Mutating a minibinder against a DUF305 domain-containing protein

The target is a DUF305 domain-containing protein.

Target sequence: MNEHGEHAMDIMKKHDPQSYAQIEDPESYFSALGEDIQQQIWDLSDQLIPTRGEEPPLEYVGLVNMAKFRARGQVYQETIYASIPPEPEEMEEMQPPPSEEQ

Starting binder: PPPPSPAARRSLRDLREMRRSGPAARWVRAHILSRMRRVERSGLPPRRRERELDIYRRLLEEVDREAA

Computed backbone of the complex, before any changes:
Amino acid sequence: MNEHGEHAMDIMKKHDPQSYAQIEDPESYFSALGEDIQQQIWDLSDQLIPTRGEEPPLEYVGLVNMAKFRARGQVYQETIYASIPPEPEEMEEMQPPPSEEQ
Amino acid sequence: PPPPSPAARRSLRDLREMRRSGPAARWVRAHILSRMRRVERSGLPPRRRERELDIYRRLLEEVDREAA
């Protein structure tokens, strides 16, 4: 399991443990997810790296590093953080109160 | 059209298992949407791109239907 899979697993365990508990084989799931995240980061990074223009070499290296950093952050947001509930409210109301009728 | 990569096939299998589990539907939905964005960014030939997107659209519909 790569670092991306480990991070996704830690986040799901901490912030959405109900979803984590429903995964039959977490090691396989997060290993595959981690590899997929790495591939997505490479693909997006390549798309974000500007075409070499007239930038000085050190400035271009800076642009490449920024593109890689932004790609990782965006992929993590889309594949990991977007799935977390914004509040634990859903956990508190997981069992709605019984209907009060007479 | 060519099949998804081995890693993608494994992820789809796990996504289908989570789909049946109800509360995990948000994670399944997010992963499907992320995969669709990757397909759109990939530069695949248009027919292959549409084929892969259609697979994911159908999975989204199943996820939304079962979560209801």

All structures here are computed rather than measured, as is every judgment of whether a mutation strengthens, weakens or preserves binding.

Problem: True or false: would the R26V/R37M variant outperform the starting design in binding the target?

Solution: False, it is predicted to underperform. Both arginines sit on the binder's second helix, where R26 forms a salt bridge with target D16 and R37 with target E78. Valine and methionine cannot pair with these acidic side chains, which may be why the variant finds no reliable placement on the target. The starting binder remains the working design.

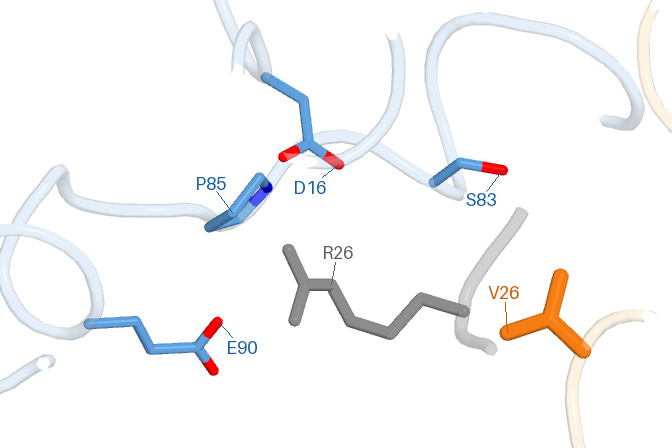
R26V overlaid on the earlier pose, with the old side chain in gray, the new one in orange, and target D16, S83, P85 and E90 in blue. In every panel, a dashed line is a polar contact in that particular model; the description keeps to bonds found in a majority of the models.

Problem: Does the S11V/R26Y/R38Y variant still hold onto the target as well as before?

Solution: No, it is expected to hold on less well. In the working design, S11 on the first helix only grazes target A32 and D36, while on the second helix R26 pairs with target D16 and R38 rests against target Q40. The variant's position is too uncertain to assign new contacts. Removing positive charge opposite an acidic surface is a plausible cause.

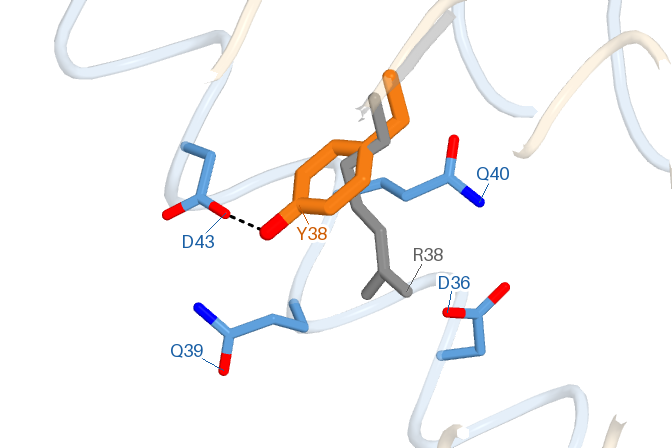
R38Y beside target D36, Q39, Q40 and D43.

Problem: How does A30L/S34T rate for affinity: positive, negative or null?

Solution: Null, most likely, as predicted binding is about the same. On the second helix, A30 hardly reaches target E78 and S83, whereas the longer leucine lies against target A82 and S83. S34 gives up its hydrogen bond to target Q40, and threonine packs against target T79 instead. Added packing may offset the lost polar contact. Neither mutation is kept.

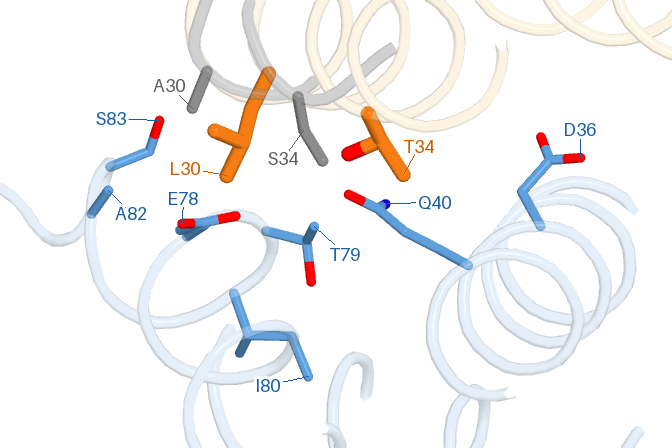
S34T and A30L with target Q40, E78, T79, A82 and S83.

Problem: Is L15M/R26Y/R37M harmful or helpful?

Solution: Harmful, by the prediction. L15, on the first helix, has no lasting contact with the target, but the other mutations remove the arginines that pair with target D16 and E78. No convincing complex emerges. Every variant lacking R26 has fared worse, which suggests that its charge matters, although each carries other mutations too.

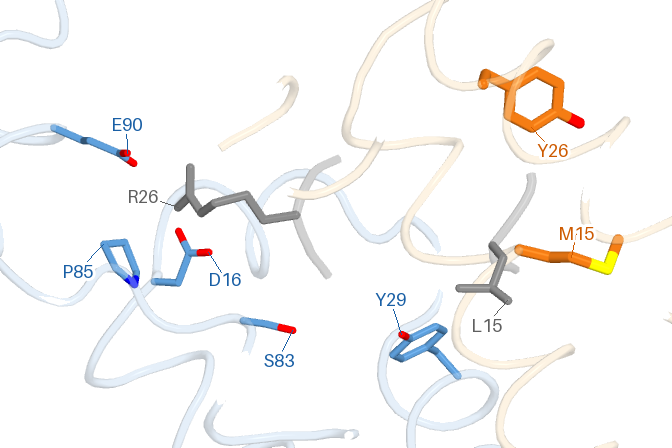
R26Y and L15M overlaid on the earlier pose, with target D16, Y29, S83 and P85.

Problem: Is S21A/P23N a gain-of-affinity change?

Solution: Yes, predicted affinity improves greatly. Beforehand, S21 at the end of the first helix and P23 in the following loop both lean on target Q22, and P23 has a backbone hydrogen bond to target S19. Afterward, A21 nestles against target S28 and Y29 and makes backbone-to-backbone hydrogen bonds with target E24 and D25, while N23 bonds in the same way with target Q22.

A small nonpolar side chain and release from proline's rigid ring may together let this turn fit more closely. The first helix also gains packing between E17 and target A32, though D14 now lies near the like charges of target E35 and D36. Both mutations enter the working design.

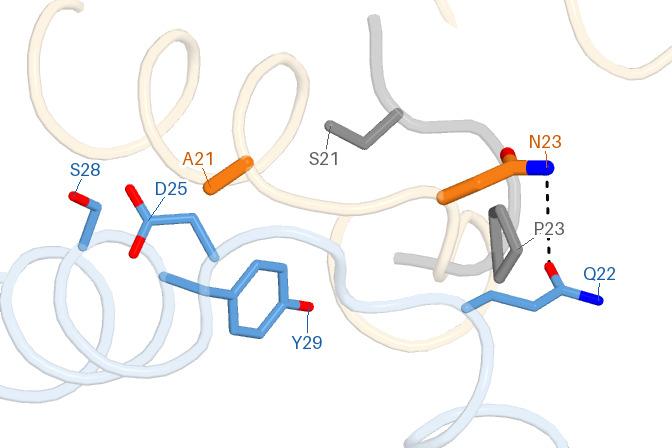
S21A and P23N, with the old binder overlaid on the new pose, beside target Q22, D25, S28 and Y29.

Problem: True or false: would V28E bind the target better than the working design?

Solution: False, it is predicted to underperform badly. V28, on the second helix, only brushes target Y29, yet with glutamate there the binder has no well-defined position. So light a contact does not explain the loss. One possibility is that a charge is poorly tolerated where the binder's helices meet the target's nonpolar surface.

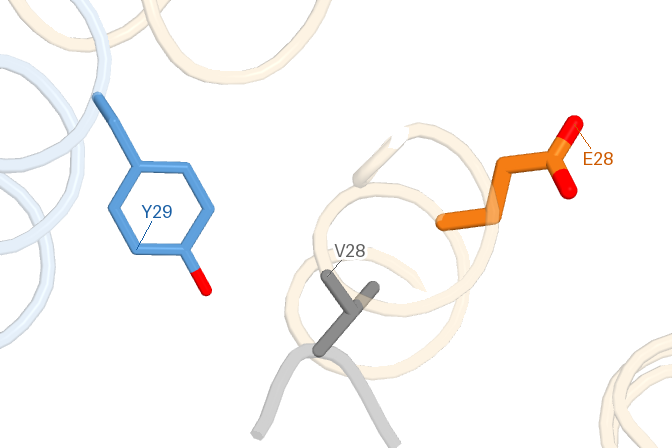
V28E overlaid on the earlier pose, near target Y29.

Problem: Does D14R/H31L/I55A hold onto the target as well as the working design does?

Solution: No, its modelled hold is far weaker. R14 turns the like-charge encounter with target E35 and D36 into salt bridges. On the second helix, L31 retains histidine's packing against target L33 and T79 but loses contact with I37 and the hydrogen bonds to D36, Q40 and T79. Binder E17 also loses its packing against target A32, and binder R35 its backbone hydrogen bond to target Q40.

Position 55, on the third helix, has no steady target contact either way, though shrinking its isoleucine could loosen the binder's own fold. This variant alone cannot show which mutation is responsible.

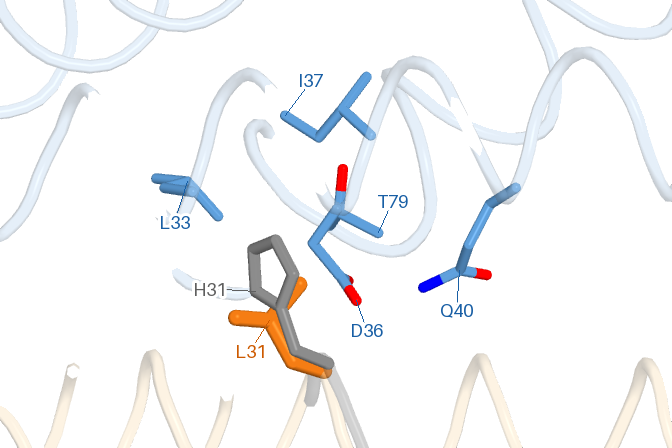
H31L among target L33, D36, I37, Q40 and T79.

Problem: Is D14R alone positive, negative or null for affinity?

Solution: Most likely null, according to the computation. Arginine again forms salt bridges with target E35 and D36, but aspartate's packing against target A32 is gone. Binder H31 gains packing against target D36 and loses its backbone hydrogen bond to target Q40. Salt bridges that compete with water often yield little, which may apply here. The working design keeps D14.

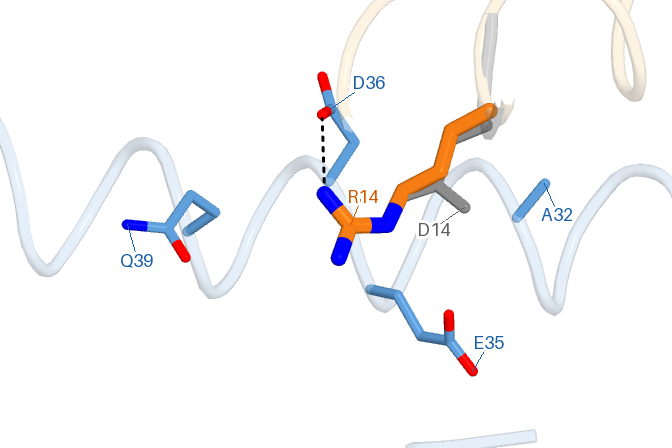
D14R facing target A32, E35, D36 and Q39.

Problem: Does D14R/W27L/P45S harm or help?

Solution: Apparently it does great harm to predicted binding. W27, on the second helix, packs against target M12, L33, I80 and S83 and hydrogen-bonds to D16, whereas the variant cannot be placed with any certainty. D14R is neutral alone and the binder's loop residue P45 has no regular target contact, so suspicion falls on W27L.

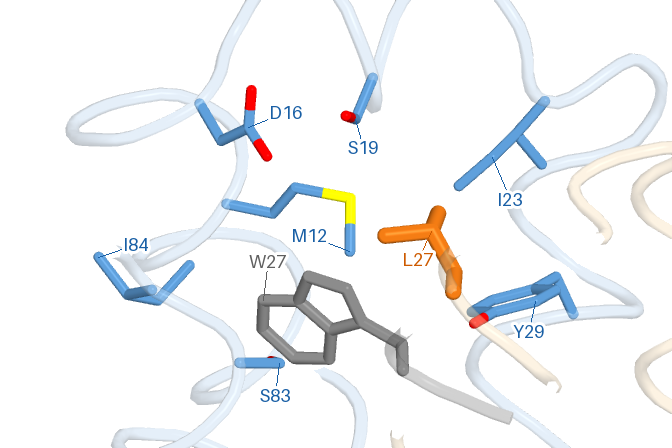
W27L with target M12, D16, Y29 and S83.

Problem: Is W27L by itself a gain-of-affinity substitution?

Solution: No, it sharply reduces predicted affinity. This mutation is enough to leave the binder without a dependable binding mode. Leucine is still hydrophobic, but it lacks both the broad ring that reaches target M12, L33 and I80 and the ring NH that can bond to target D16. The site seems to need more than a greasy side chain.

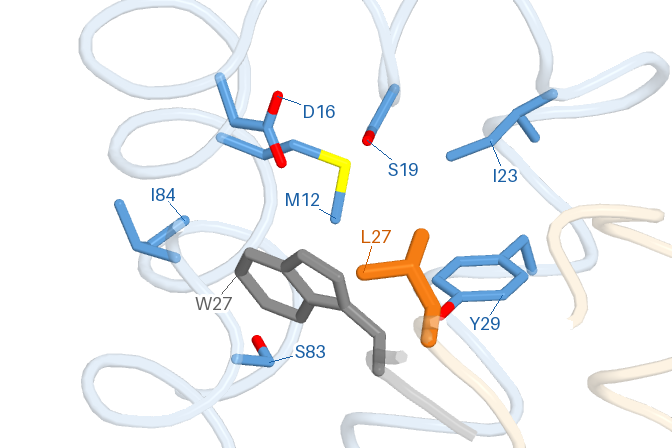
W27L near target M12, D16, S19, I23 and S83.

Problem: True or false: would P4L/D14R/H31L outperform the working design?

Solution: True, it is predicted to bind better. R14 keeps the packing against target A32, adds packing against E35 and D36, and forms a salt bridge with D36. L31 gives up histidine's hydrogen bonds and sits against target L33, D36 and T79, a partly nonpolar patch, while binder S34 gains packing against target E78. Position 4, in the opening loop, has no steady contact before or after.

The much poorer D14R/H31L/I55A shares the interface mutations, so the difference lies in keeping I55, adding P4L, or both. P4L/D14R/H31L is carried forward as a set.

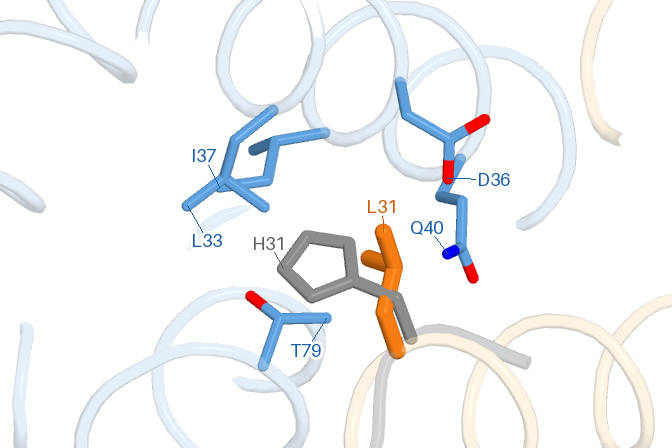
H31L beside target L33, D36, I37, Q40 and T79.

Problem: Does E17D/A30L/R38Y still grip the target as well as before?

Solution: No, its computed grip is much weaker. Position 17 only skims target A32 with either acid, and L30 again reaches target A82 and S83. The largest change in contacts is at R38, which hydrogen-bonds to target Q40 and Q47, packs against L44 and forms a salt bridge with E78. Tyrosine merely rests against target D43 and Q47. Losing that polar network is the likeliest cause, though it is not isolated.

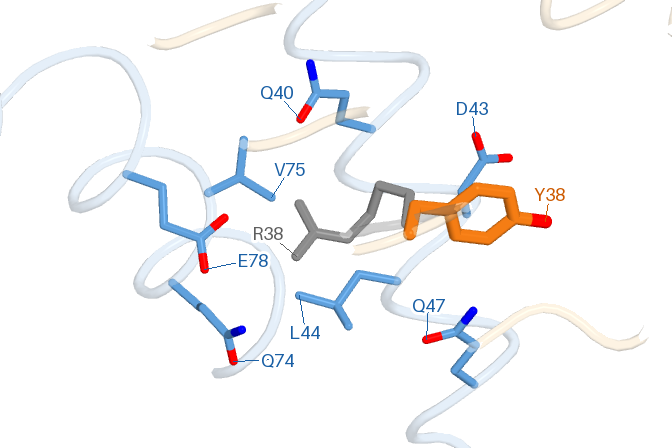
R38Y among target Q40, D43, L44, Q47 and E78.

Problem: How should A21G be rated for affinity: positive, negative or null?

Solution: Strongly negative, the prediction says. Glycine retains the backbone hydrogen bond to target E24 but loses the bond to D25 and the packing against S28 and Y29. Binder N23 also loses its backbone bond to target Q22. Alanine's methyl group probably both fills a small space and steadies a turn that glycine leaves too flexible.

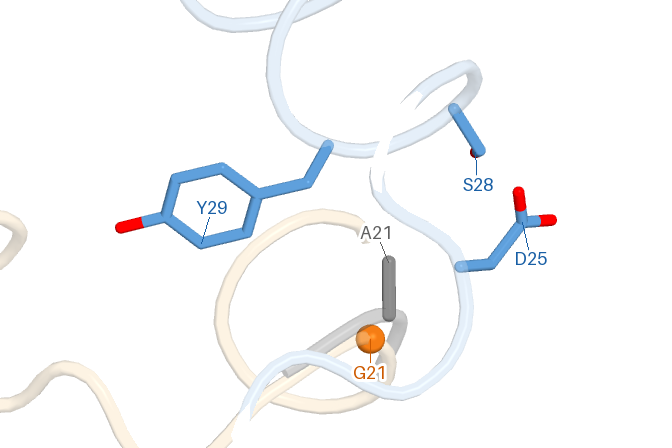
A21G next to target D25, S28 and Y29.

Problem: Is M18F/A24Q harmful or helpful?

Solution: Very harmful, as modelled. M18, on the first helix, fits against target Y29, A32 and L33, and the loop residue A24 lies at the fringe of target M12, S19, I23 and Y29. The variant has no trustworthy bound structure. A rigid ring replacing flexible methionine, or a long polar side chain replacing alanine, could crowd this largely nonpolar area.

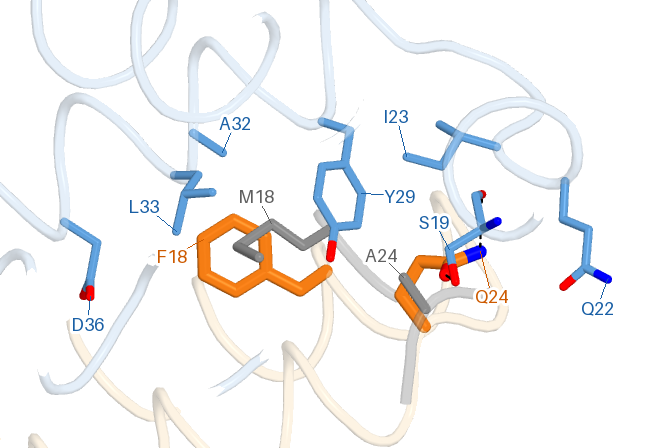
A24Q and M18F with target S19, I23, Y29, A32 and L33.

Problem: Does N23P/A24S/W27I bring a gain in affinity?

Solution: No, expected affinity drops steeply. Proline returns where N23 makes a backbone bond to target Q22, serine adds polarity at the lightly touching position 24, and isoleucine removes the ring that meets target M12, D16, I80 and S83. The new contacts cannot be assigned reliably. Given W27L, losing tryptophan may be enough, though the loop mutations could contribute.

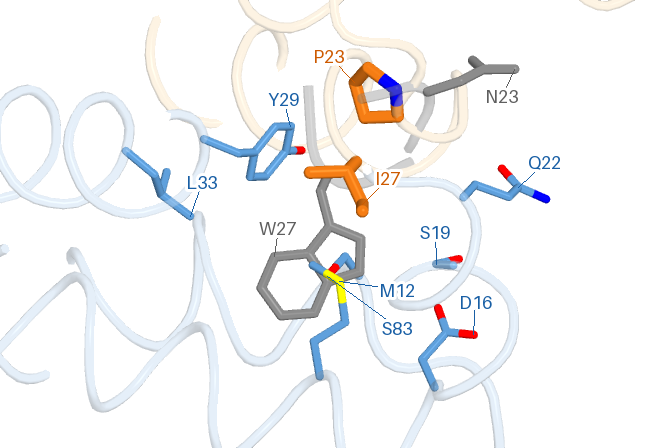
W27I and N23P with target M12, D16, Q22 and S83.

Problem: True or false: would E52T outdo the working design in binding the target?

Solution: True, it is computed to bind better. Neither glutamate nor threonine at this third-helix position keeps in contact with the target, so the contacts do not explain the gain. Removing a negative charge might suit such an acidic target, or the effect might pass through the binder's fold. E52T joins the working design.

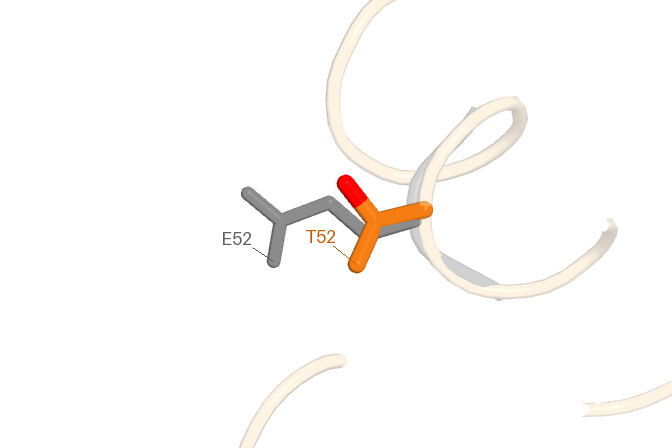
E52T, with no target residue close enough to be drawn.

Problem: With W27L, does this updated design hold onto the target as well as before?

Solution: No, it is predicted to hold on far less well. W27 still packs against target M12, I80 and S83 and bonds to D16, and with leucine the binder again lacks a clear placement. The mutations adopted in between apparently cannot make up for the missing tryptophan.

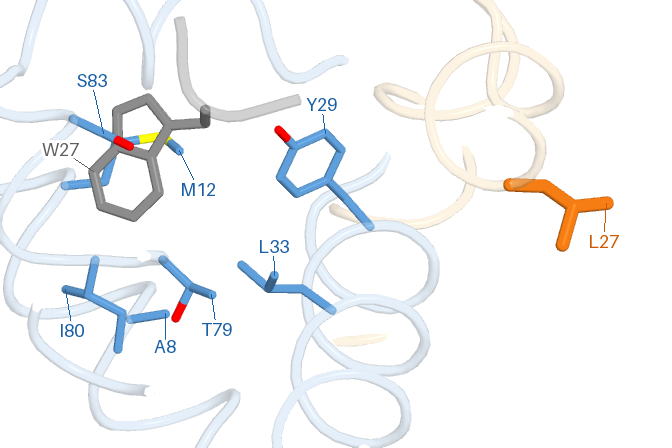
W27L overlaid on the earlier pose, with target M12, L33, I80 and S83.

Problem: Does R41G rate as positive, negative or null for affinity?

Solution: Null, most likely, with little predicted change. Late in the second helix, both arginine and glycine make only glancing contact with target Q47. This arginine has no salt bridge to the target to lose, which may be why it is dispensable. The working design stays as it is.

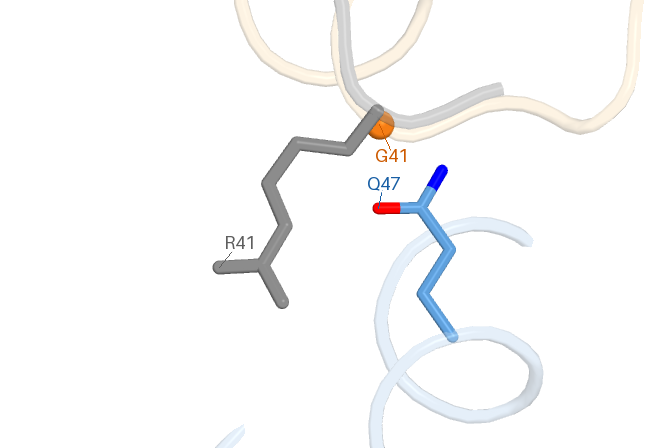
R41G near target Q47.

Problem: Is V28E/R35A/E40R harmful or helpful?

Solution: Apparently very harmful to predicted binding. Along the second helix, V28 lightly touches target Y29, R35 lies against target Q40, and E40 has no persistent target contact. The variant yields no credible complex. V28E is damaging alone in an earlier design and could account for this, leaving the roles of R35A and E40R unresolved.

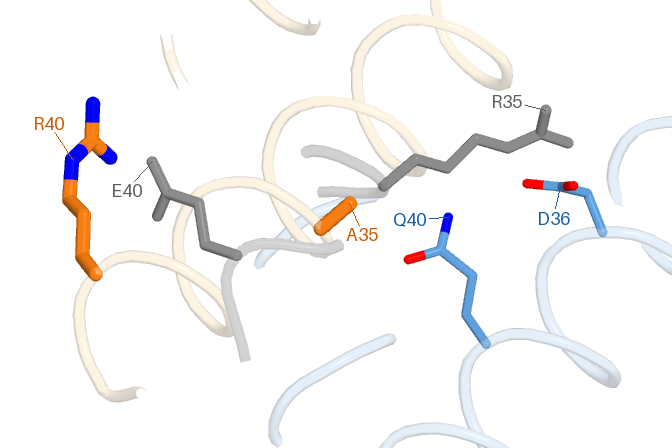
R35A and E40R overlaid on the earlier pose, with target D36 and Q40.

The best design overall carries P4L/D14R/S21A/P23N/H31L/E52T. It is predicted to bind far better than the starting design, and its interface is modelled with confidence.

Final binder: PPPLSPAARRSLRRLREMRRAGNAARWVRALILSRMRRVERSGLPPRRRERTLDIYRRLLEEVDREAA

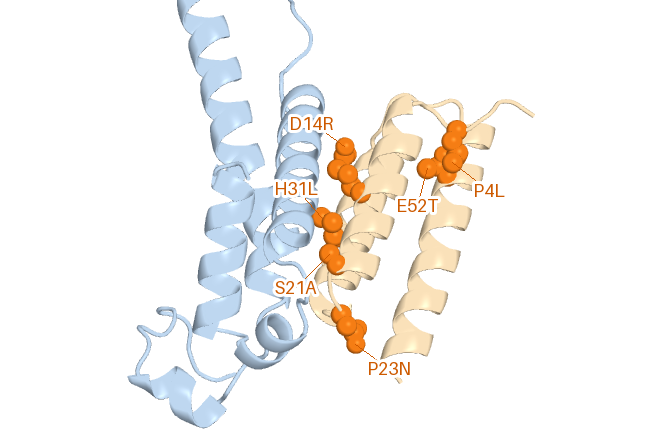
The whole final complex, with the target in pale blue, the binder in pale orange and the side chains that differ from the start as orange spheres.

For this target, the predictions favor a tryptophan at binder position 27, covering target M12, I80 and S83 while hydrogen-bonding to D16. They also favor alanine at 21 together with asparagine at 23, a turn whose backbone pairs with target Q22, E24 and D25. Binder M18 and L31 supply nonpolar packing around target L33, though neither position is tested alone.

Around these, the favored designs match the target's acids with arginines: binder R26 with target D16, and binder R37 and R38 with target E78, assisted by hydrogen bonds from the small polar S34. Binder R14 pairs with target D36 but brings no predicted gain by itself. Away from the interface, threonine is preferred to glutamate at 52.

The predictions argue against a smaller aliphatic residue at binder position 27, glycine at 21 and glutamate at 28. More tentatively, because the mutations come in groups, they argue against bulkier residues at 18 and 24, shrinking I55, and replacing the arginines at 26, 37 and 38.